# Minibinder contacts with a Streptomyces Xre family antitoxin

The target is the antitoxin component of a Streptomyces toxin-antitoxin system, from the Xre family.

Target sequence: MGVLGLLQTEDYARAVFTQRHPPHDEATIEKLVADRLSRQQLFERWPPAECSFVMEQAVVERPIGGPDVYAGQLQQLLHVGRMRNVQLQVMPTGRHEHPGLGGSFTLLIPKRKEQVGYMEVQGYPKLITDREEVRILAARYGIIRAQALTPCESLALIEKMLEKP

Starting binder: HMSKEEILEMFKEEIKKLWKVDPDDEEKIEVVDLIIDILKDLIEHAEESDDESPEGKGGFVALVVEVVDDDDDDDPPHFPLPIPIL

The predicted pose of the binder on its target:
Amino acid sequence: MGVLGLLQTEDYARAVFTQRHPPHDEATIEKLVADRLSRQQLFERWPPAECSFVMEQAVVERPIGGPDVYAGQLQQLLHVGRMRNVQLQVMPTGRHEHPGLGGSFTLLIPKRKEQVGYMEVQGYPKLITDREEVRILAARYGIIRAQALTPCESLALIEKMLEKP
Amino acid sequence: HMSKEEILEMFKEEIKKLWKVDPDDEEKIEVVDLIIDILKDLIEHAEESDDESPEGKGGFVALVVEVVDDDDDDDPPHFPLPIPIL
Repeated sequence: MGVLGLLQTEDYARAVFTQRHPPHDEATIEKLVADRLSRQQLFERWPPAECSFVMEQAVVERPIGGPDVYAGQLQQLLHVGRMRNVQLQVMPTGRHEHPGLGGSFTLLIPKRKEQVGYMEVQGYPKLITDREEVRILAARYGIIRAQALTPCESLALIEKMLEKP
Repeated sequence: HMSKEEILEMFKEEIKKLWKVDPDDEEKIEVVDLIIDILKDLIEHAEESDDESPEGKGGFVALVVEVVDDDDDDDPPHFPLPIPIL
């Protein structure tokens, strides 16, 4: 279990794909890495998207790829988390919440259009367009962001992890 | 059983219909394509997480992306990510 692909460095993504079983061949791994990195252009577009990431502390603590790759990945989280259009938060271990009962989810909010949700239900991707279901996800997001560390606290935690690899 | 590509194409058409995207509106098409890239990334993440995750927890809690698709504004909005109003 790793960091979201949108937040991954090239070396971290390569490490994630290399761990797969059955293994990919090298050409396939490089295609998957390139494709994943290309999606990160969302941070460079104009006008910029506003992004909020809430991650479990255990994910951030997992040293995928070994010490050097992992340190580079933590530096990437700090870089992205300092962008004005990004709020990056860590949910600390042991903090009680219900969001884990429904699984992870995504909200996609166009400025003047219907909001759309996404989640995986029992292994199946589900796009959520029903207004009441979207409202429930939005309410859940409000609770989650209040339970997580603040963006400042989250970046400070990641900085401490870099000091003690 | 649908392939990942078939699922993403179905989502793309659903979003275009929901947002009433004209085929000639290049800016809104670019926003839809961005969202499909995000969804592709999330589907990949779930595949990597669910199969053999020792924690079995999914690993991220929430992602919220607010996209300026219009367009008609002089300035892009610059604001903290709000709780959506429904």

All structures and outcomes here are computed predictions, with no experimental check.

## The binder strand and its neighbors

Step 1 makes V61H+A62V+V68F. Binder strand residue V61 touches target V54, E56 and I144, its neighbor A62 touches target F105, and loop residue V68 touches target P47. Predicted binding is improved, and the mutations are carried forward. H61 packs against target L4 and hydrogen bonds to S104, V62 reaches target F105, Y141 and I144, and F68 lies against target E50. Added hydrogen bonding and hydrophobic contact may both help, but this step cannot separate them.

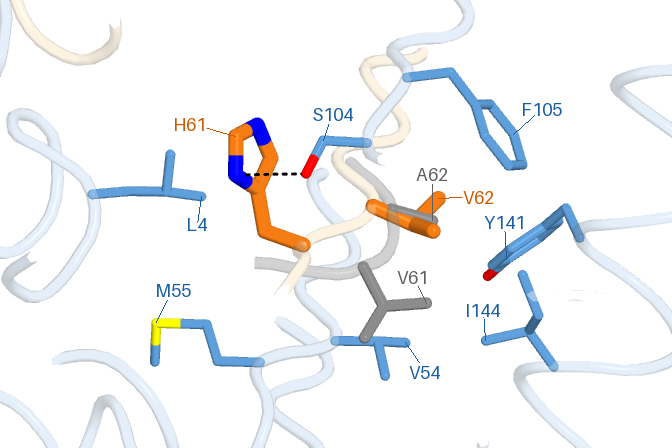
V61H+A62V near target L4, S104, F105, Y141 and I144, with old side chains gray, new ones orange and target residues blue. Dashes in these pictures mark polar contacts in a single prediction; the text counts only contacts that most of the models share.

Step 2 tries I7T+E44D+V65M. In the binder's helices, I7 grazes target P125 and E44 forms salt bridges with target R36 and R39; in its strand, V65 contacts target C51 and L108. Predicted binding is essentially unchanged, so the step 1 design stays. T7 still grazes P125, the shorter D44 loses the salt bridges, and M65 touches target L42 and L108 with its backbone pairing intact. Either these differences matter little or they offset one another.

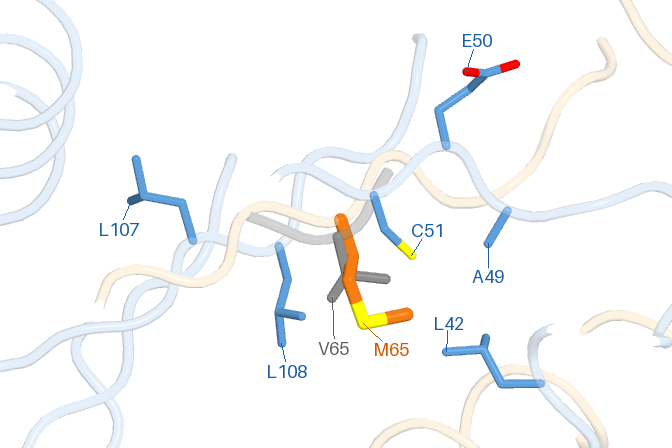
V65M near target L42, C51, L107 and L108.

Step 3 introduces V67A just past the strand, where the valine touches target P110 and makes backbone hydrogen bonds with I109 and K111. The mutation improves predicted binding and is kept, making this the best design so far. A67 retains the bond to I109 and rests against K111. Binder F68 now packs against target L108 and I109 and forms a backbone hydrogen bond with R45. The smaller residue probably lets its aromatic neighbor settle onto this hydrophobic patch.

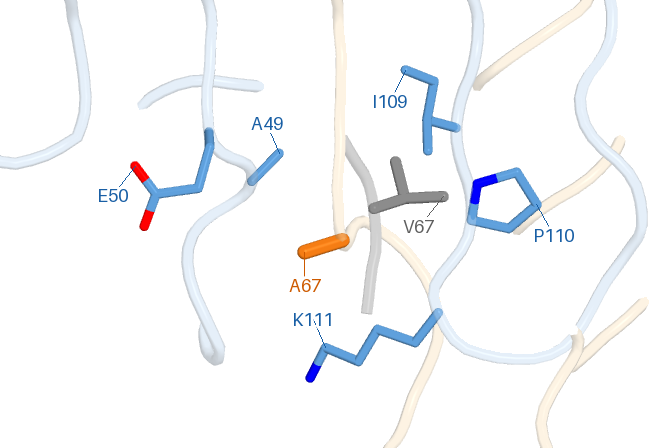
V67A beside target I109, P110 and K111.

Step 4 combines I35M+L63Y+P84L. Binder helix residue I35 touches target L108, strand residue L63 lies against target F53 and T106, and loop residue P84 has no lasting contact. Predicted binding is greatly reduced, and the mutations are discarded. M35 keeps its contact and L84 makes none. Y63 reaches target L4 and L6 but loses a backbone bond to F105, while binder F60 loses its bond to target E56. The bulky ring may disturb the strand, although the other mutations could contribute.

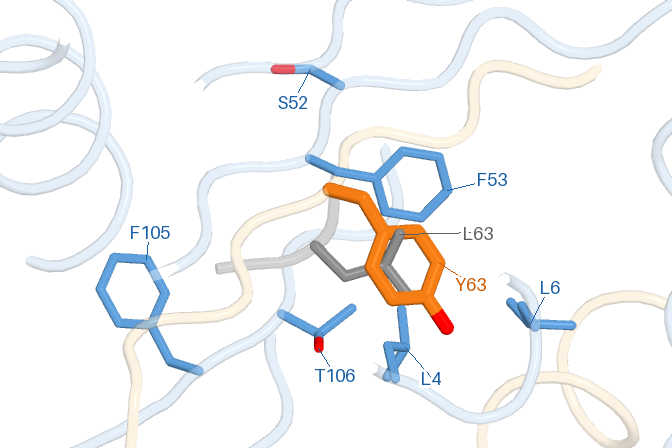
L63Y among target L4, L6, F53, F105 and T106.

Step 5 makes F79Y at a binder loop position with no persistent target contact. Relative to the step 3 design, predicted binding is unchanged, and the mutation is not kept. The tyrosine also stays free of the target, so its hydroxyl apparently finds nothing useful there.

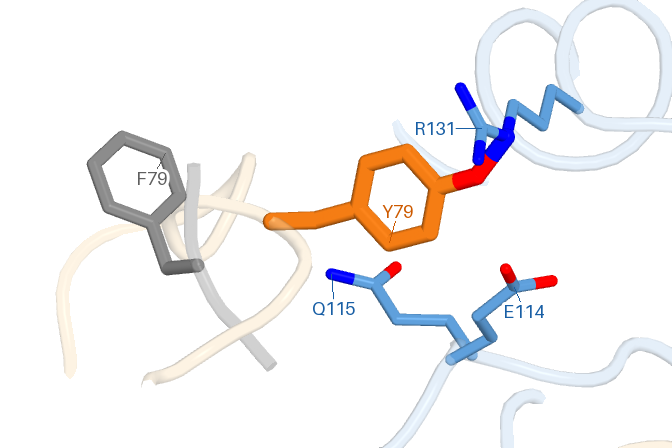
F79Y with target E114, Q115 and R131.

Step 6 applies L63Y alone, replacing the leucine that contacts target F53 and T106. Predicted binding is reduced, though less than in step 4, and leucine stays. Y63 adds contact with target L6 and this time keeps its backbone bonds to F105 and L107. Farther along, binder D69 and D71 lose interactions with target R112 and K111, respectively. The site seems to suit leucine better than a larger, partly polar ring, though the local contacts do not show why.

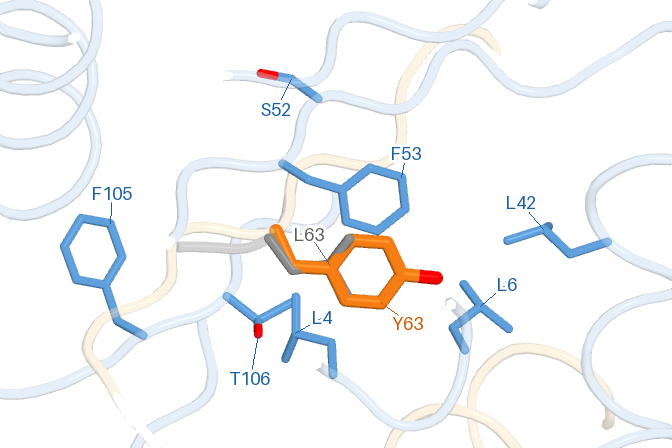
L63Y near target L6, F53, F105 and T106.

Step 7 tests W19Y+L63Y+H78S. Binder W19, in the first helix, touches target P110, K113 and V116; L63 touches target F53 and T106; and loop residue H78 touches target R112, K113 and E114. The combination reduces predicted binding and is dropped. Y19 no longer reaches P110 or V116, S78 leaves the target, and Y63 again adds target L6. Because L63Y is unfavorable by itself, the cost of the other two mutations is unclear.

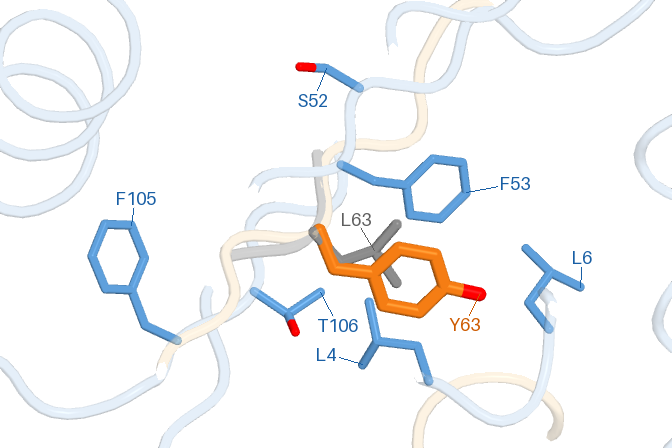
L63Y with target L4, L6, F53 and T106.

## The second helix

Step 8 makes K40A, replacing a binder lysine that sits near the similarly charged target R39. No clear change in predicted binding follows, and the step 3 design stays. A40 only grazes R39. Removing the repulsion may bring little because exposed, flexible side chains can move apart and are screened by water.

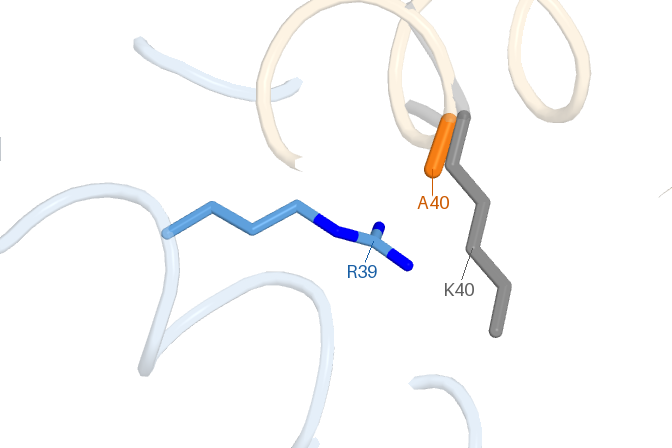
K40A opposite target R39.

## The strand and its flanking loops

Step 9 introduces F60P+E66V+D73P. Just before the strand, binder F60 makes a backbone bond with target E56 and packs against H98, G100, G103, S104 and I144. Binder E66 pairs with the backbone of target E50, and D73 grazes target R112. Predicted binding is reduced, so none is retained. P60 makes only slight contact, P73 makes none, and binder H61 loses its backbone bonds to target S104 and F105. V66 pairs with target L107 and I109, formerly the partners of binder V65, suggesting a slipped strand. Proline lacks both the aromatic ring and a backbone NH, which may contribute.

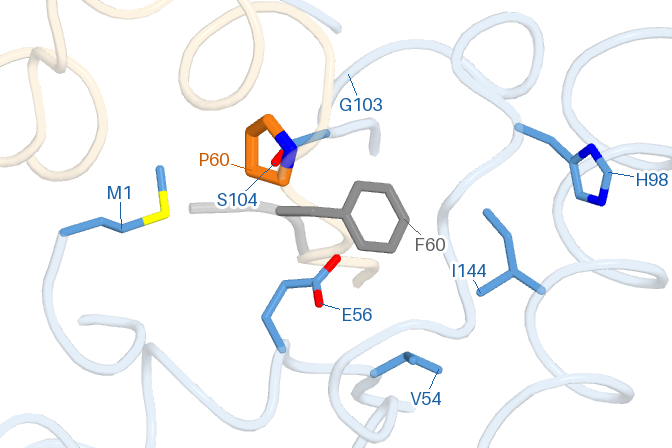
F60P near target E56, H98, G103, S104 and I144.

Step 10 makes E14A+D71S+D73E. Binder helix residue E14 touches target L127 and hydrogen bonds to T129. In the binder's acidic loop, D71 forms a salt bridge with target K111, and D73 brushes target R112. Predicted binding is about the same, and the mutations are set aside. A14 and S71 keep only marginal contact, and E73 has none. The lost polar interactions appear dispensable, perhaps because water readily replaces them.

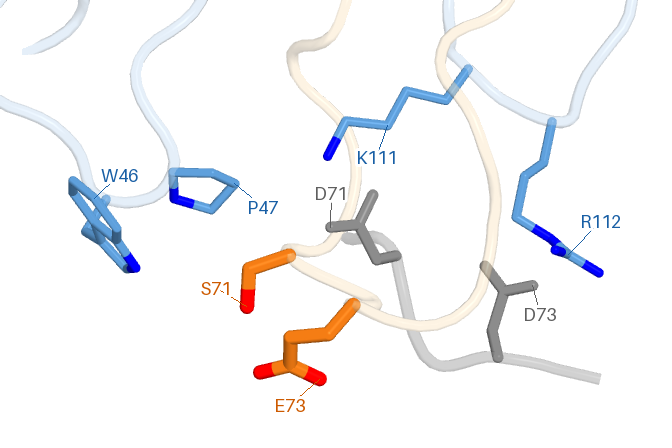
D71S+D73E near target W46, P47, K111 and R112.

Step 11 reverses one earlier mutation with V62A, at the binder valine packed against target F105, Y141 and I144. Shortening this side chain reduces predicted binding, so valine stays. A62 keeps its backbone bond to target V54 but no longer reaches I144, and binder F60 loses target H98 and G100. Valine probably fills this hydrophobic site better, and its branched shape also favors a strand.

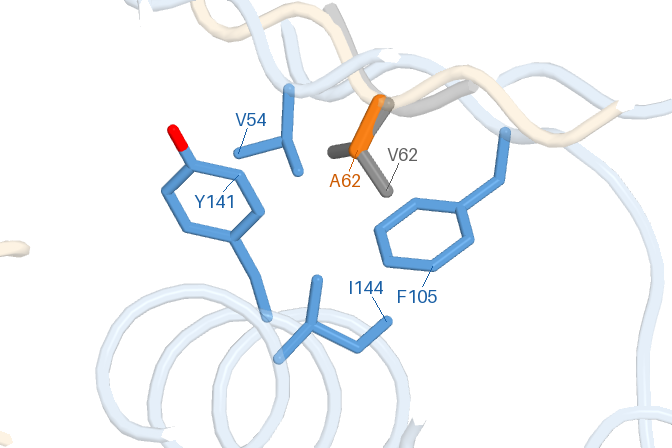
V62A beside target V54, F105, Y141 and I144.

Step 12 tries P80L in the binder's tail, where the proline has no regular contact with the target. Predicted binding is unchanged, and the mutation is not adopted. Leucine finds no partner either, so its hydrophobic surface probably adds nothing to the interface.

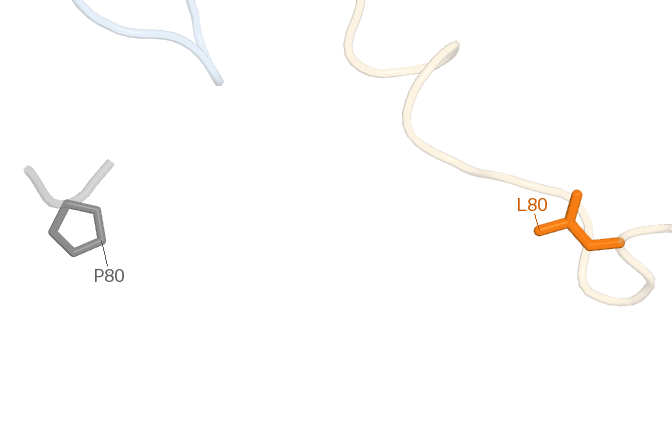
P80L with the old binder laid onto the new pose and no target residue close enough to draw.

Step 13 combines F60L+V62A+E66V. Binder F60 spans target E56, H98, S104 and nearby residues, V62 contacts target F105, Y141 and I144, and E66 pairs with target E50. The result is reduced predicted binding, and the step 3 design stays. The binder shifts: L60 retains only target S104, A62 moves to target L4, and V66 again pairs with target L107 and I109. Binder L63 takes over the backbone bond to target V54. The strand appears to slide out of register, but V62A is already unfavorable alone, so the others' share is uncertain.

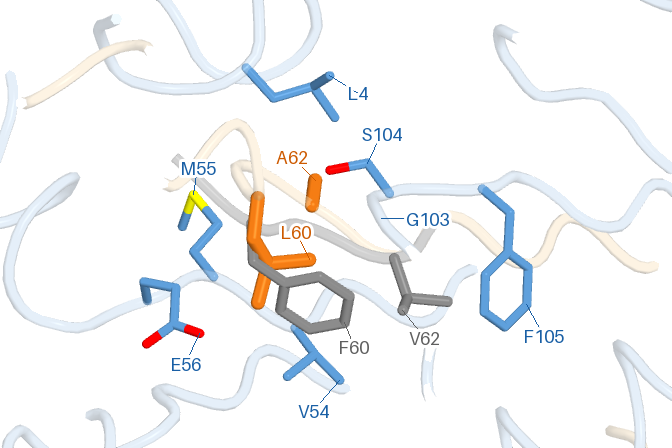
F60L+V62A near target L4, V54, E56, S104 and F105.

Step 14 makes I83F at another binder tail position without a stable contact. It leaves predicted binding unchanged and is not carried forward. The phenylalanine does not engage the target, consistent with this stretch contributing little.

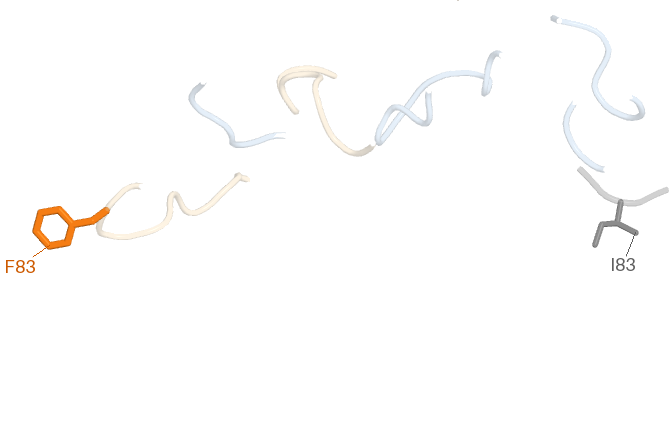
I83F with the old binder laid onto the new pose and no target residue within drawing range.

Step 15 introduces D69P. This binder loop aspartate touches target P110 and K111 and hydrogen bonds to the backbone of K111 and R112. Predicted binding is reduced, and aspartate is retained. P69 touches target P47 instead, and binder F68 loses its bond to target R45. Proline cannot replace the carboxylate's hydrogen bonds, and its rigid ring probably redirects the loop.

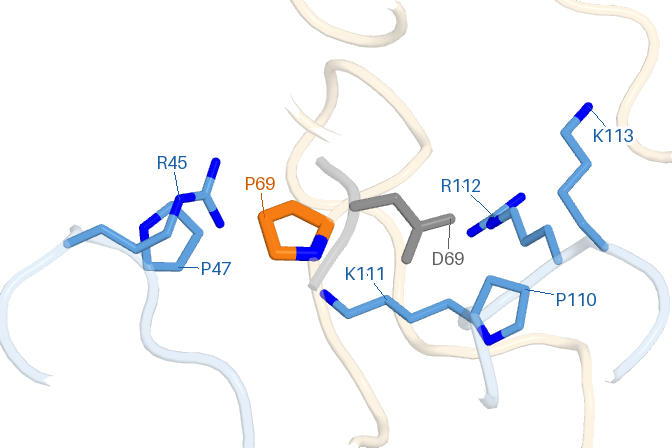
D69P near target R45, P47, P110, K111 and R112.

Step 16 makes the reversion F68V, where the binder phenylalanine packs against target L108, I109 and P110. With valine back, predicted binding is reduced, so F68 stays. V68 merely brushes target K111, and binder D69 loses its hydrogen bonds to target K111 and R112. The ring likely both covers the hydrophobic patch and holds the adjoining loop in place.

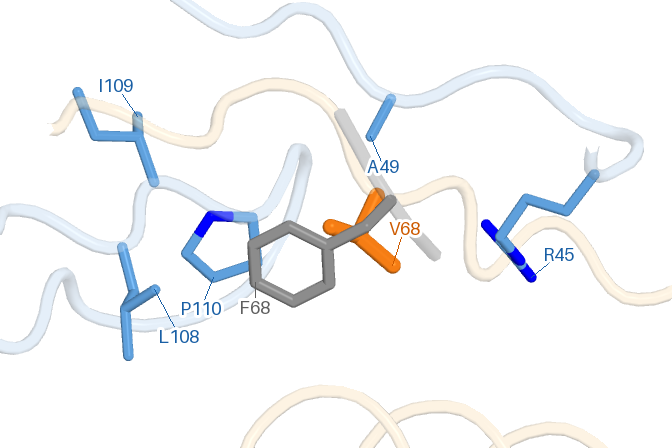
F68V beside target R45, L108, I109 and P110.

Step 17 tests F60I+V65K+F68K. Binder F60 covers the area around target H98 and S104, V65 touches target L42 and L108, and F68 touches target L108, I109 and P110. Predicted binding is reduced, and the mutations are rejected. The pose moves, placing I60 against target L4, M55 and V59. K65 pairs with target E50, previously the partner of binder E66, and K68 has no lasting contact. Lysines probably suit these hydrophobic sites poorly, especially beside a positively charged target loop, though no mutation is isolated here.

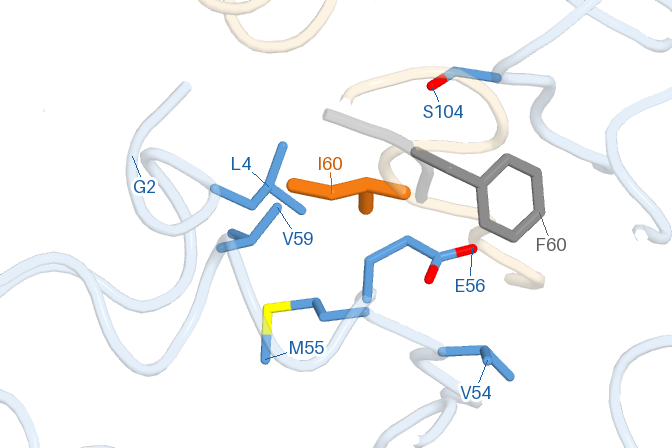
F60I near target L4, M55, E56, V59 and S104.

## What the predictions favor

The best design overall comes from step 3 and carries V61H+A62V+V67A+V68F.

Final binder: HMSKEEILEMFKEEIKKLWKVDPDDEEKIEVVDLIIDILKDLIEHAEESDDESPEGKGGFHVLVVEAFDDDDDDDPPHFPLPIPIL

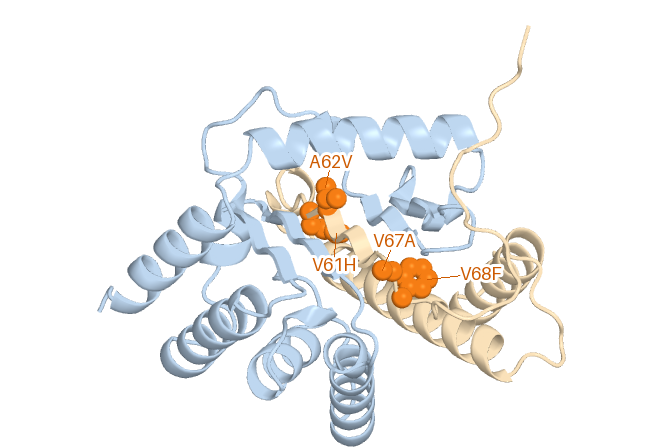
The final complex, with the target pale blue, the binder pale orange and side chains that differ from the start as orange spheres.

The predictions favor a binder strand at positions 61 to 66 that pairs with target E50, S52 and V54 on one side and F105, L107 and I109 on the other. Single mutations support valine over alanine at binder position 62, leucine over tyrosine at 63, alanine over valine at 67, phenylalanine over valine at 68, and aspartate over proline at 69. Binder F60, H61, V65 and E66 belong to the preferred arrangement, but are never varied alone.

The binder's helices add hydrophobic contacts, with F11 against target Y118, P125 and L127, and W19 against target P110 and V116. Binder D41 and E44 complement target R36 and R39. The individual value of these contacts is untested, and the salt bridges of binder E44 and D71 are lost in combinations without a clear predicted cost. The changes tried at binder positions 40, 79, 80 and 83 offer no gain.

The predictions argue against tyrosine at 63, shrinking 62 or 68, proline at 69, and combinations that shift the strand's register.